The target is mitochondrial glutaredoxin-related protein 5 from Acalyptratae.

Target sequence: MNRICQSLRHPRYQILATTAPQSLLTRFLAADAATGAAVDKATMDKLVRTNKVVVFMKGNPQAPRCGFSNAVVQIMRMHGVQYDAHDVLQNESLRQGVKDYTDWPTIPQVFINGEFVGGCDILLQMHQSGDLIEELKKAGIISELLKAEEAKQQDDKAK

Starting minibinder sequence: MDFELFNRAVQMILLLYPYLQKAKRKGDKKKVELFTKFQDKLTKYVLKQQDHDDDGPGPPPSPPEKEEFEDIFKFLEKEFKKQ

Folding the sequences together gives this model.
């Protein structure tokens, strides 16, 4: 059942997947890893602009490999944010390149609208203050936490 | 072990945001003060672990901190159930 069903679900759209920009970026990053050099500024400039929110982390959103990366994933989930995630444990050139690019010594590192916002500590503080909601709004993202709070505020008025 | 305590602390910090906002809207000064104190304590614990992610193993957790956080977690989970 599973082997046949998988084949029937997506036979035609695999051709469309070959045009995705993501696969080009993956090949580009792999070439830099082969040389052992840190990813350069020009490449980092492109990477941080692939989406409104871009995160460099240890592991991936489904399996974070450190507590701070997991915390960023949880923050993004609470706000309902879609983002590009890059696992620096799979690419040491990228790990060093992002640290050089931001002059920030730790992972995770979060970019909003192409600008470095901070790591776990800064995002946690921004969540607590409500500043993250405002920063996301500047990027054209309405936080799901904001929507939920506005709904609760309406319920509180009715009571 | 420490990883689980860390993750649970982060989760409680995140969940506190809507409850703190509600307490502020209702003018419940006692809840605002208590939730802010818990948030500050949990945040200090989480941020104290920062060097351990990239620079090797950190110090072992303090036993009094672990017990105190369990009390905080139980209290907050009970408060969250009242919703």
């Amino acid at each position: 059942m599973n082997r046949i069903c998988q084949s029937l679900r997506h036979p035609r759209y695999q051709i469309l997947a070959t045009t995705a920009p993501q696969s080009l970026l993956t090949r580009f990053l792999a070439a830099d890893a082969a040389t052992g050099a840190a990813v350069d500024k020009a490449t980092m400039d492109k990477l941080v602009r692939t989406n409104k929110v871009v995160v460099f982390m240890k592991g991936n959103p489904q399996a974070p490999r450190c507590g701070f990366s997991n915390a960023v994933v949880q923050i993004m989930r609470m706000h309902g944010v879609q983002y590009d995630a890059h696992d620096v444990l799979q690419n040491e050139s990228l790990r060093q390149g992002v640290k050089d690019y931001t002059d920030w010594p730790t992972i995770p590192q979060v970019f909003i609208n192409g600008e470095f916002v901070g790591g776990c500590d800064i995002l946690l503080q921004m969540h607590q203050s409500g500043d993250l909601i405002e920063e996301l709004k500047k990027a054209g993202i309405i936080s799901e936490l904001l929507k939920a709070e506005e709904a609760k505020q309406q319920d509180d008025k009715a009571k | 072990m420490d990883f689980e305590l860390f993750n649970r602390a982060v989760q409680m910090i995140l969940l506190l945001y809507p409850y703190l906002q509600k307490a502020k809207r209702k003018g419940d000064k006692k809840k605002v003060e208590l939730f802010t104190k818990f948030q500050d304590k949990l945040t200090k614990y989480v941020l104290k672990q920062q060097d351990h992610d990239d620079d090797g193993p950190g110090p072992p957790p303090s036993p009094p901190e672990k017990e105190e956080f369990e009390d905080i977690f139980k209290f907050l989970e009970k408060e969250f159930k009242k919703q």

All structures and binding effects described here are computational predictions, not measurements.

## Mutant 1

In the starting binder, the first reference, valine in place of Phe6, methionine in place of Leu14, methionine in place of Gln39 and alanine in place of Val46 are predicted to reduce binding sharply. No reliable complex emerges. In the reference, Phe6 lies against target Gly67 and Phe68, and Leu14 against target Gln74, Ile75 and His127, so disturbed hydrophobic packing is a plausible cause.

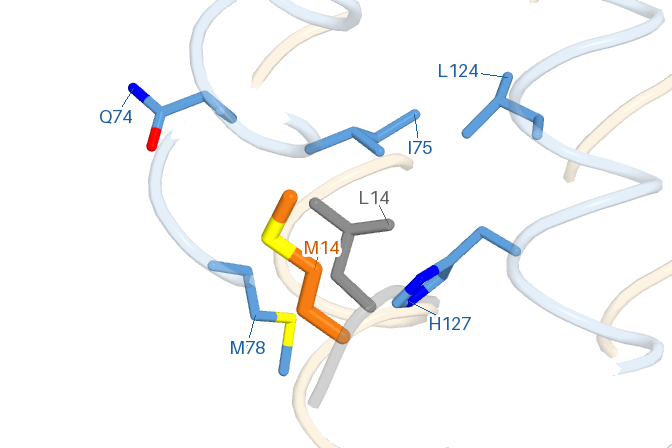
Methionine in place of Leu14 near target Gln74, Ile75 and His127, with the old side chain gray, the new one orange and target residues blue. Only one of the repeated predictions is pictured each time, with dashes for its possible hydrogen bonds; some don't hold up in repeat predictions, and the text doesn't count them.

## Mutant 2

With tryptophan in place of Leu14, glycine in place of Lys26 and methionine in place of Gln50, predicted affinity falls steeply. The binding mode is again uncertain. Tryptophan may be too bulky for the leucine's site, and glycine may loosen the first helix.

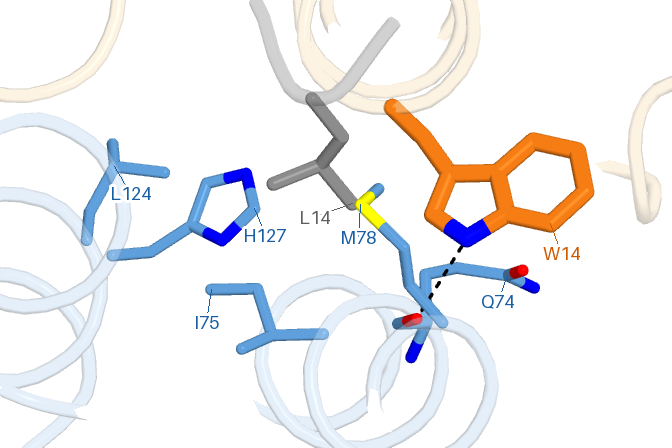
Tryptophan in place of Leu14 near target Ile75, Met78 and His127.

## Mutant 3

Leucine in place of Tyr19, proline in place of Asp51 and glutamate in place of Pro60 are expected to strengthen binding, and this mutant becomes the reference. Only the proline makes a lasting contact, meeting target Phe68 where aspartate had no partner. Binder Leu14 also reaches target Met78. A nonpolar ring suits an aromatic neighbour, although the edits are not tested separately.

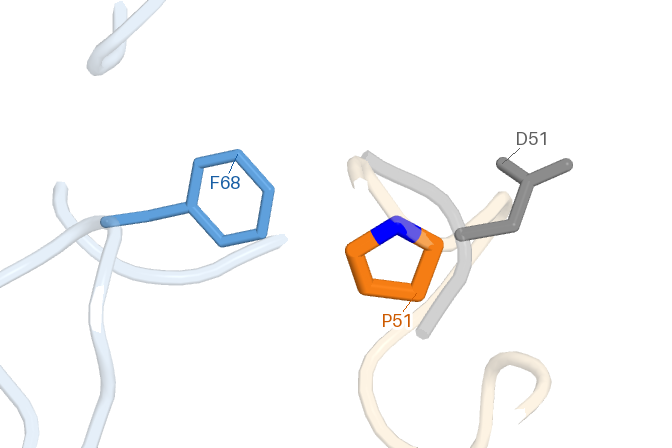
Proline in place of Asp51 near target Phe68.

## Mutant 4

With lysine in place of Leu15, glutamate in place of Gln39, isoleucine in place of Gln50 and histidine in place of Asp53, the modelled interaction benefits, and all four edits carry forward into a new reference. Glu39 adds a hydrogen bond to target Gln128, carboxylate being a good acceptor for an amide. Ile50 keeps target Phe68 and Asp121 and adds Cys120, plausibly extending the nonpolar contact. Binder Phe3 gains target Gly67, while Lys15 and His53 stay peripheral.

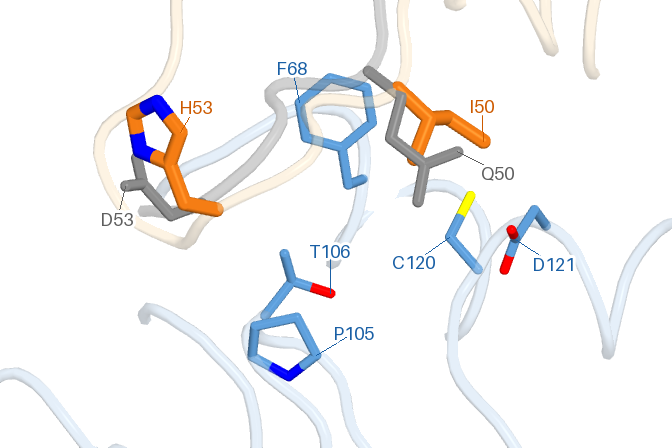
Isoleucine in place of Gln50 and histidine in place of Asp53 near target Phe68, Pro105, Thr106, Cys120 and Asp121.

## Mutant 5

Under isoleucine in place of Val10, tryptophan in place of Tyr17, aspartate in place of Glu39 and leucine in place of Asp54, the predicted interaction is strongly disfavoured. Ile10 and Trp17 touch more of the target, and Asp39 still hydrogen-bonds to target Gln128. Leu54, however, forfeits the aspartate's salt bridges to target Lys58, Arg95 and Lys99. Leaving this basic cluster unpaired probably outweighs the added packing.

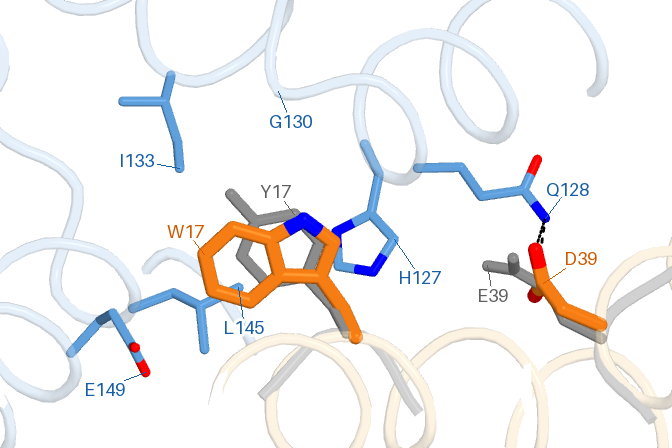
Tryptophan in place of Tyr17 and aspartate in place of Glu39 near target His127, Gln128, Ile133 and Glu149.

## Mutant 6

In the mutant with methionine in place of Leu14, asparagine in place of Leu47, valine in place of Ile50 and glutamine in place of His53, the computed interaction is greatly weakened. Met14 preserves the leucine's contacts, suggesting that the trouble lies elsewhere. Asn47 only grazes target Asp121, the shorter Val50 loses target Phe68 and Cys120, and binder Pro51 also leaves Phe68, although Gln53 now reaches it.

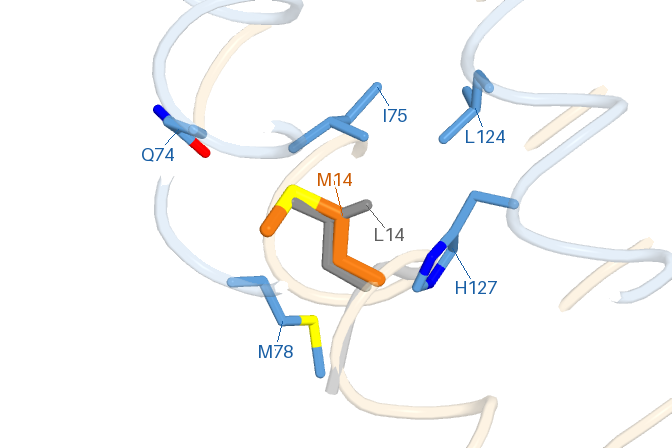
Methionine in place of Leu14 near target Gln74, Ile75, Met78 and His127.

## Mutant 7

In this binder, glutamine in place of Glu39, aspartate in place of His53, methionine in place of Phe69 and glutamate in place of Lys78 reduce predicted binding. Gln39 still touches target Gln128 but lacks the hydrogen bond, and binder Asp54 loses its backbone bond to target Pro105. The edits in the third helix make no stable target contact.

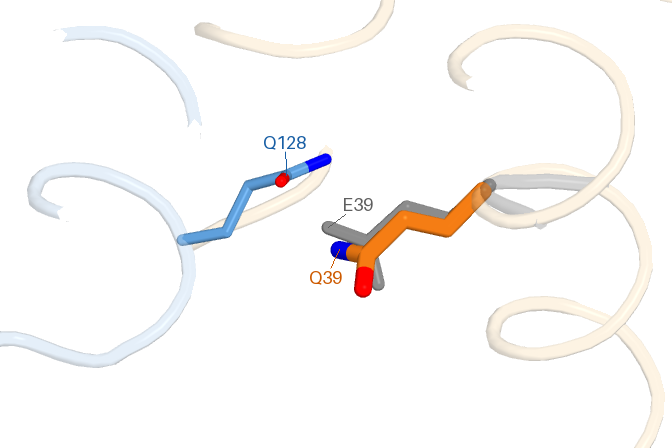
Glutamine in place of Glu39 near target Gln128.

## Mutant 8

Given tyrosine in place of Ala23, glutamine in place of Glu39, tyrosine in place of Leu47 and proline in place of His52, affinity is expected to decrease. Tyr47 gains a hydrogen bond to the backbone of target Asp121, while Gln39 again loses the one to target Gln128. Tyr23 and Pro52 contribute little contact, so the interface alone does not clearly explain the decline.

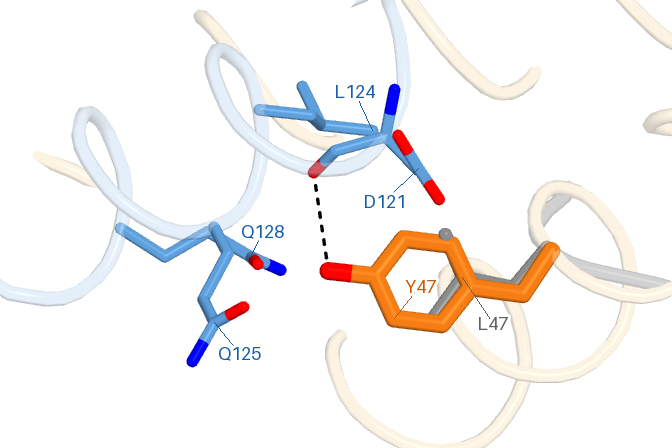
Tyrosine in place of Leu47 near target Asp121, Leu124 and Gln125.

## Mutant 9

Tyrosine in place of Lys26, glutamate in place of Thr43 and alanine in place of Val46 are predicted to weaken binding substantially. Neither Glu43 nor binder Glu39 now hydrogen-bonds to target Gln128, perhaps because carboxylates one helical turn apart repel each other. Ala46 largely gives up the valine's contact with target Leu124, and Tyr26 remains marginal.

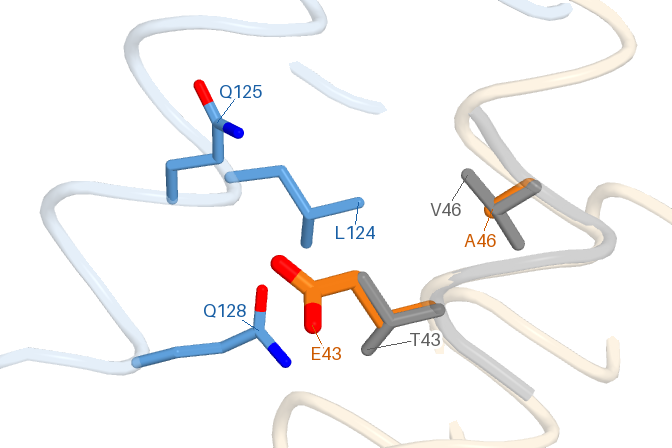
Glutamate in place of Thr43 and alanine in place of Val46 near target Leu124, Gln125 and Gln128.

## Mutant 10

With phenylalanine in place of Leu14, alanine in place of Pro18, isoleucine in place of Glu39 and valine in place of Thr43, the modelled interaction suffers severely. No dependable arrangement is found. Isoleucine and valine side chains cannot hydrogen-bond to target Gln128, alanine offers target Met78 less surface than proline, and phenylalanine may crowd the leucine's site.

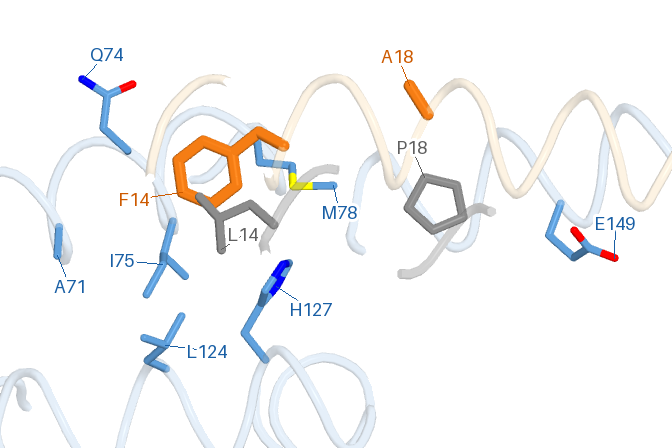
Phenylalanine in place of Leu14 and alanine in place of Pro18 near target Ile75, Met78 and His127.

## Mutant 11

Under serine in place of Phe3, aspartate in place of Phe6 and tryptophan in place of Arg25, predicted binding is heavily disfavoured. The small polar residues abandon the target patch around Gly67 and Phe68 that both rings covered. Trp25 rests against target Lys152 but cannot replace the arginine's salt bridges to target Glu149 and Asp156. Binder Leu14 also loses target His127, consistent with a shifted first helix.

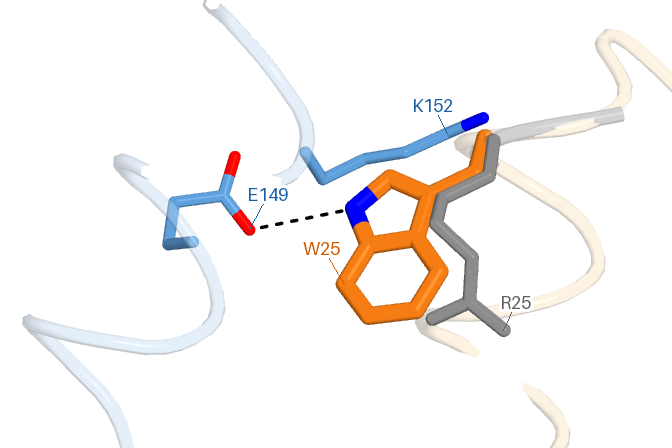
Tryptophan in place of Arg25 near target Glu149 and Lys152, with the old binder laid onto the new pose.

## Mutant 12

In the mutant with leucine in place of Phe3, valine in place of Phe6, lysine in place of Gln11 and lysine in place of Ile50, the computed interaction is much weaker. Leu3 just brushes target Gly67 and Val6 disengages, suggesting that these smaller hydrophobes lack the necessary reach. Lys50 forms a salt bridge with target Asp121 but loses Cys120, and binder Glu39 loses its hydrogen bond.

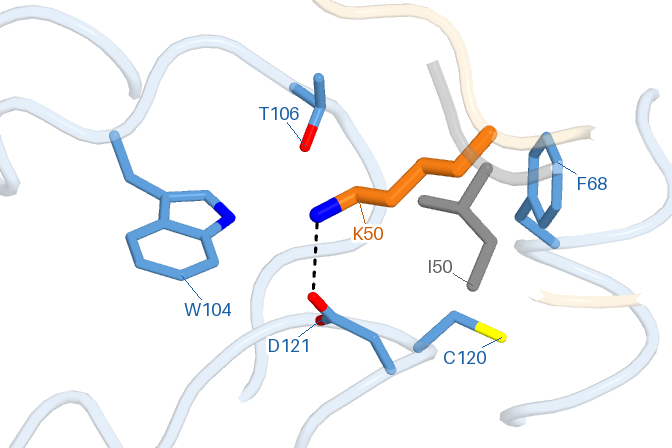
Lysine in place of Ile50 near target Phe68, Cys120 and Asp121.

## Mutant 13

In this binder, histidine in place of Phe6, aspartate in place of Asn7, glutamine in place of Arg25 and tyrosine in place of Leu47 greatly reduce predicted binding. His6 retains the ring contacts, while Asp7 and Tyr47 hydrogen-bond to target Asn70 and Asp121, respectively. Neutral Gln25 loses the arginine's salt bridges, a likely cost, and binder Lys22 comes unfavourably close to target Lys152.

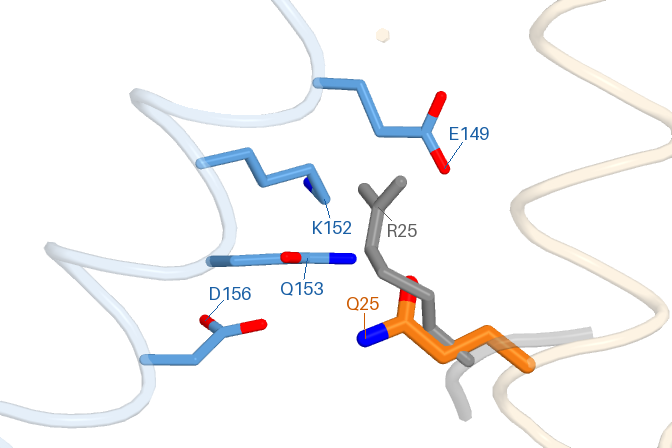
Glutamine in place of Arg25 near target Glu149, Lys152 and Asp156.

## Mutant 14

With glutamine in place of Glu39, tyrosine in place of Leu47, methionine in place of Ile50 and leucine in place of Glu70, affinity is expected to drop. Met50 keeps the isoleucine's partners, and Tyr47 again bonds to target Asp121. These apparently fail to offset the hydrogen bond lost at binder position 39 and the broken salt bridge between binder Asp54 and target Lys58.

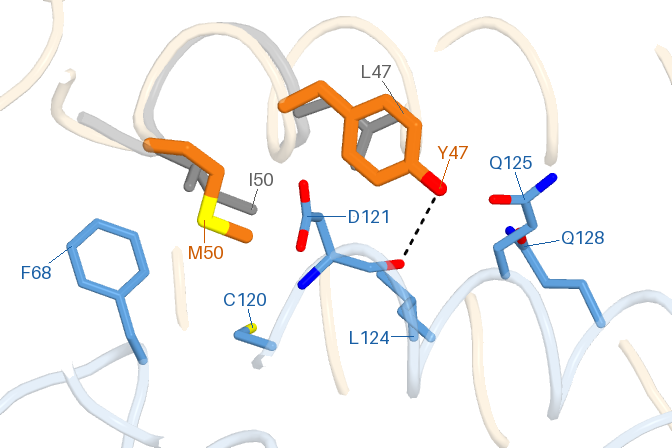
Methionine in place of Ile50 and tyrosine in place of Leu47 near target Phe68, Cys120 and Asp121.

## Mutant 15

Isoleucine in place of Gln11, aspartate in place of Pro18, glutamate in place of Arg25 and phenylalanine in place of Glu39 are predicted to weaken binding drastically. The complex cannot be modelled reliably. In the reference arrangement, Glu25 would face acidic target Glu149 and Asp156, Asp18 would put charge beside target Met78, and Phe39 could not hydrogen-bond to target Gln128.

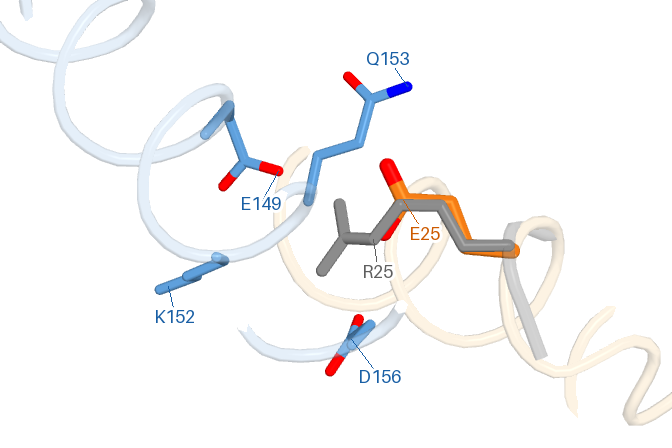
Glutamate in place of Arg25 near target Glu149 and Asp156, with the mutant laid onto the reference pose.

## Mutant 16

With glutamate in place of Phe3, arginine in place of Tyr17 and glycine in place of Pro64, the modelled interaction suffers. Glu3 trades aromatic packing for a hydrogen bond to the backbone of target Gly67. Arg17 bonds to the backbones of target His127 and Gln128 but loses Leu145. It also pairs with target Glu149 as binder Arg25 lets go, so that bridge is apparently only transferred.

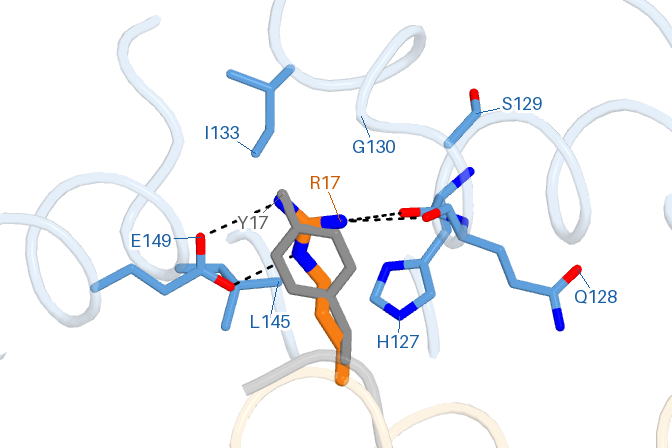
Arginine in place of Tyr17 near target His127, Gln128, Leu145 and Glu149.

## Mutant 17

Under glutamate in place of Leu14, leucine in place of Arg25, aspartate in place of Pro51 and tyrosine in place of Pro59, the predicted interaction is strongly disfavoured. No trustworthy binding mode results. Glu14 would probably bury a charge against target Ile75, Leu25 cannot form salt bridges, and Asp51 removes the ring that met target Phe68.

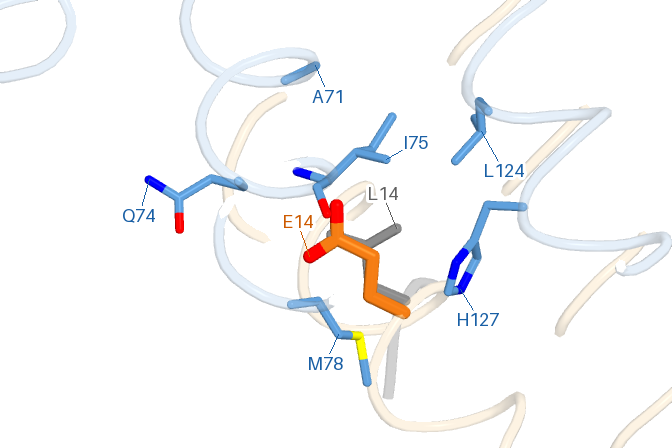
Glutamate in place of Leu14 near target Ile75, Met78 and His127, with the mutant laid onto the reference pose.

## Final design and target preferences

The best design is mutant 4, which includes the edits of mutant 3. It has a confidently modelled interface and is predicted to bind better than the start.

Final sequence: MDFELFNRAVQMILKLYPLLQKAKRKGDKKKVELFTKFEDKLTKYVLKQIPHHDDGPGPEPSPPEKEEFEDIFKFLEKEFKKQ

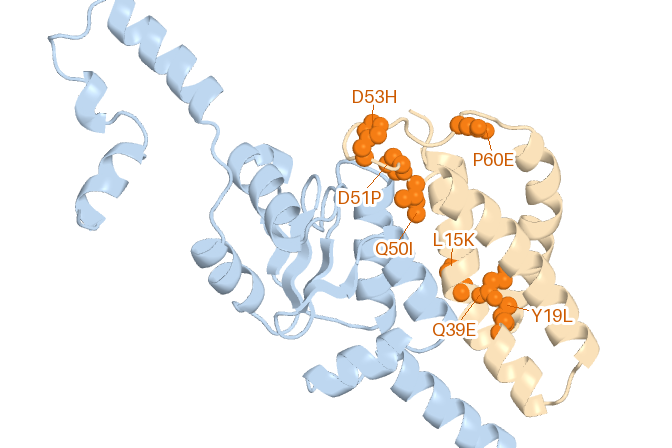
The final complex, with the target pale blue, the binder pale orange and side chains that differ from the start as orange spheres.

Because edits always come in groups, preferences at single positions are inferences. The predictions favour covering the target's Phe68 region with aromatic rings at binder positions 3 and 6, together with Ile50 and Pro51. Binder Val10, Ile13, Leu14, Tyr17, Pro18, Val46 and Leu47 complete the packing, against target residues including Ala71, Ile75, Met78, Asp121, Leu124 and His127.

The favoured polar groups are a positive Arg25 for target Glu149 and Asp156, a negative Asp54 for target Lys58, Arg95 and Lys99, and Glu39 and Thr43 as hydrogen-bond partners for target Gln128.

The predictions argue against removing either charged anchor, shrinking the hydrophobic residues at binder positions 3, 6, 46 or 50, and placing an aromatic or acidic side chain at position 14. They do not favour gaining a new hydrogen bond or salt bridge at the expense of established contacts.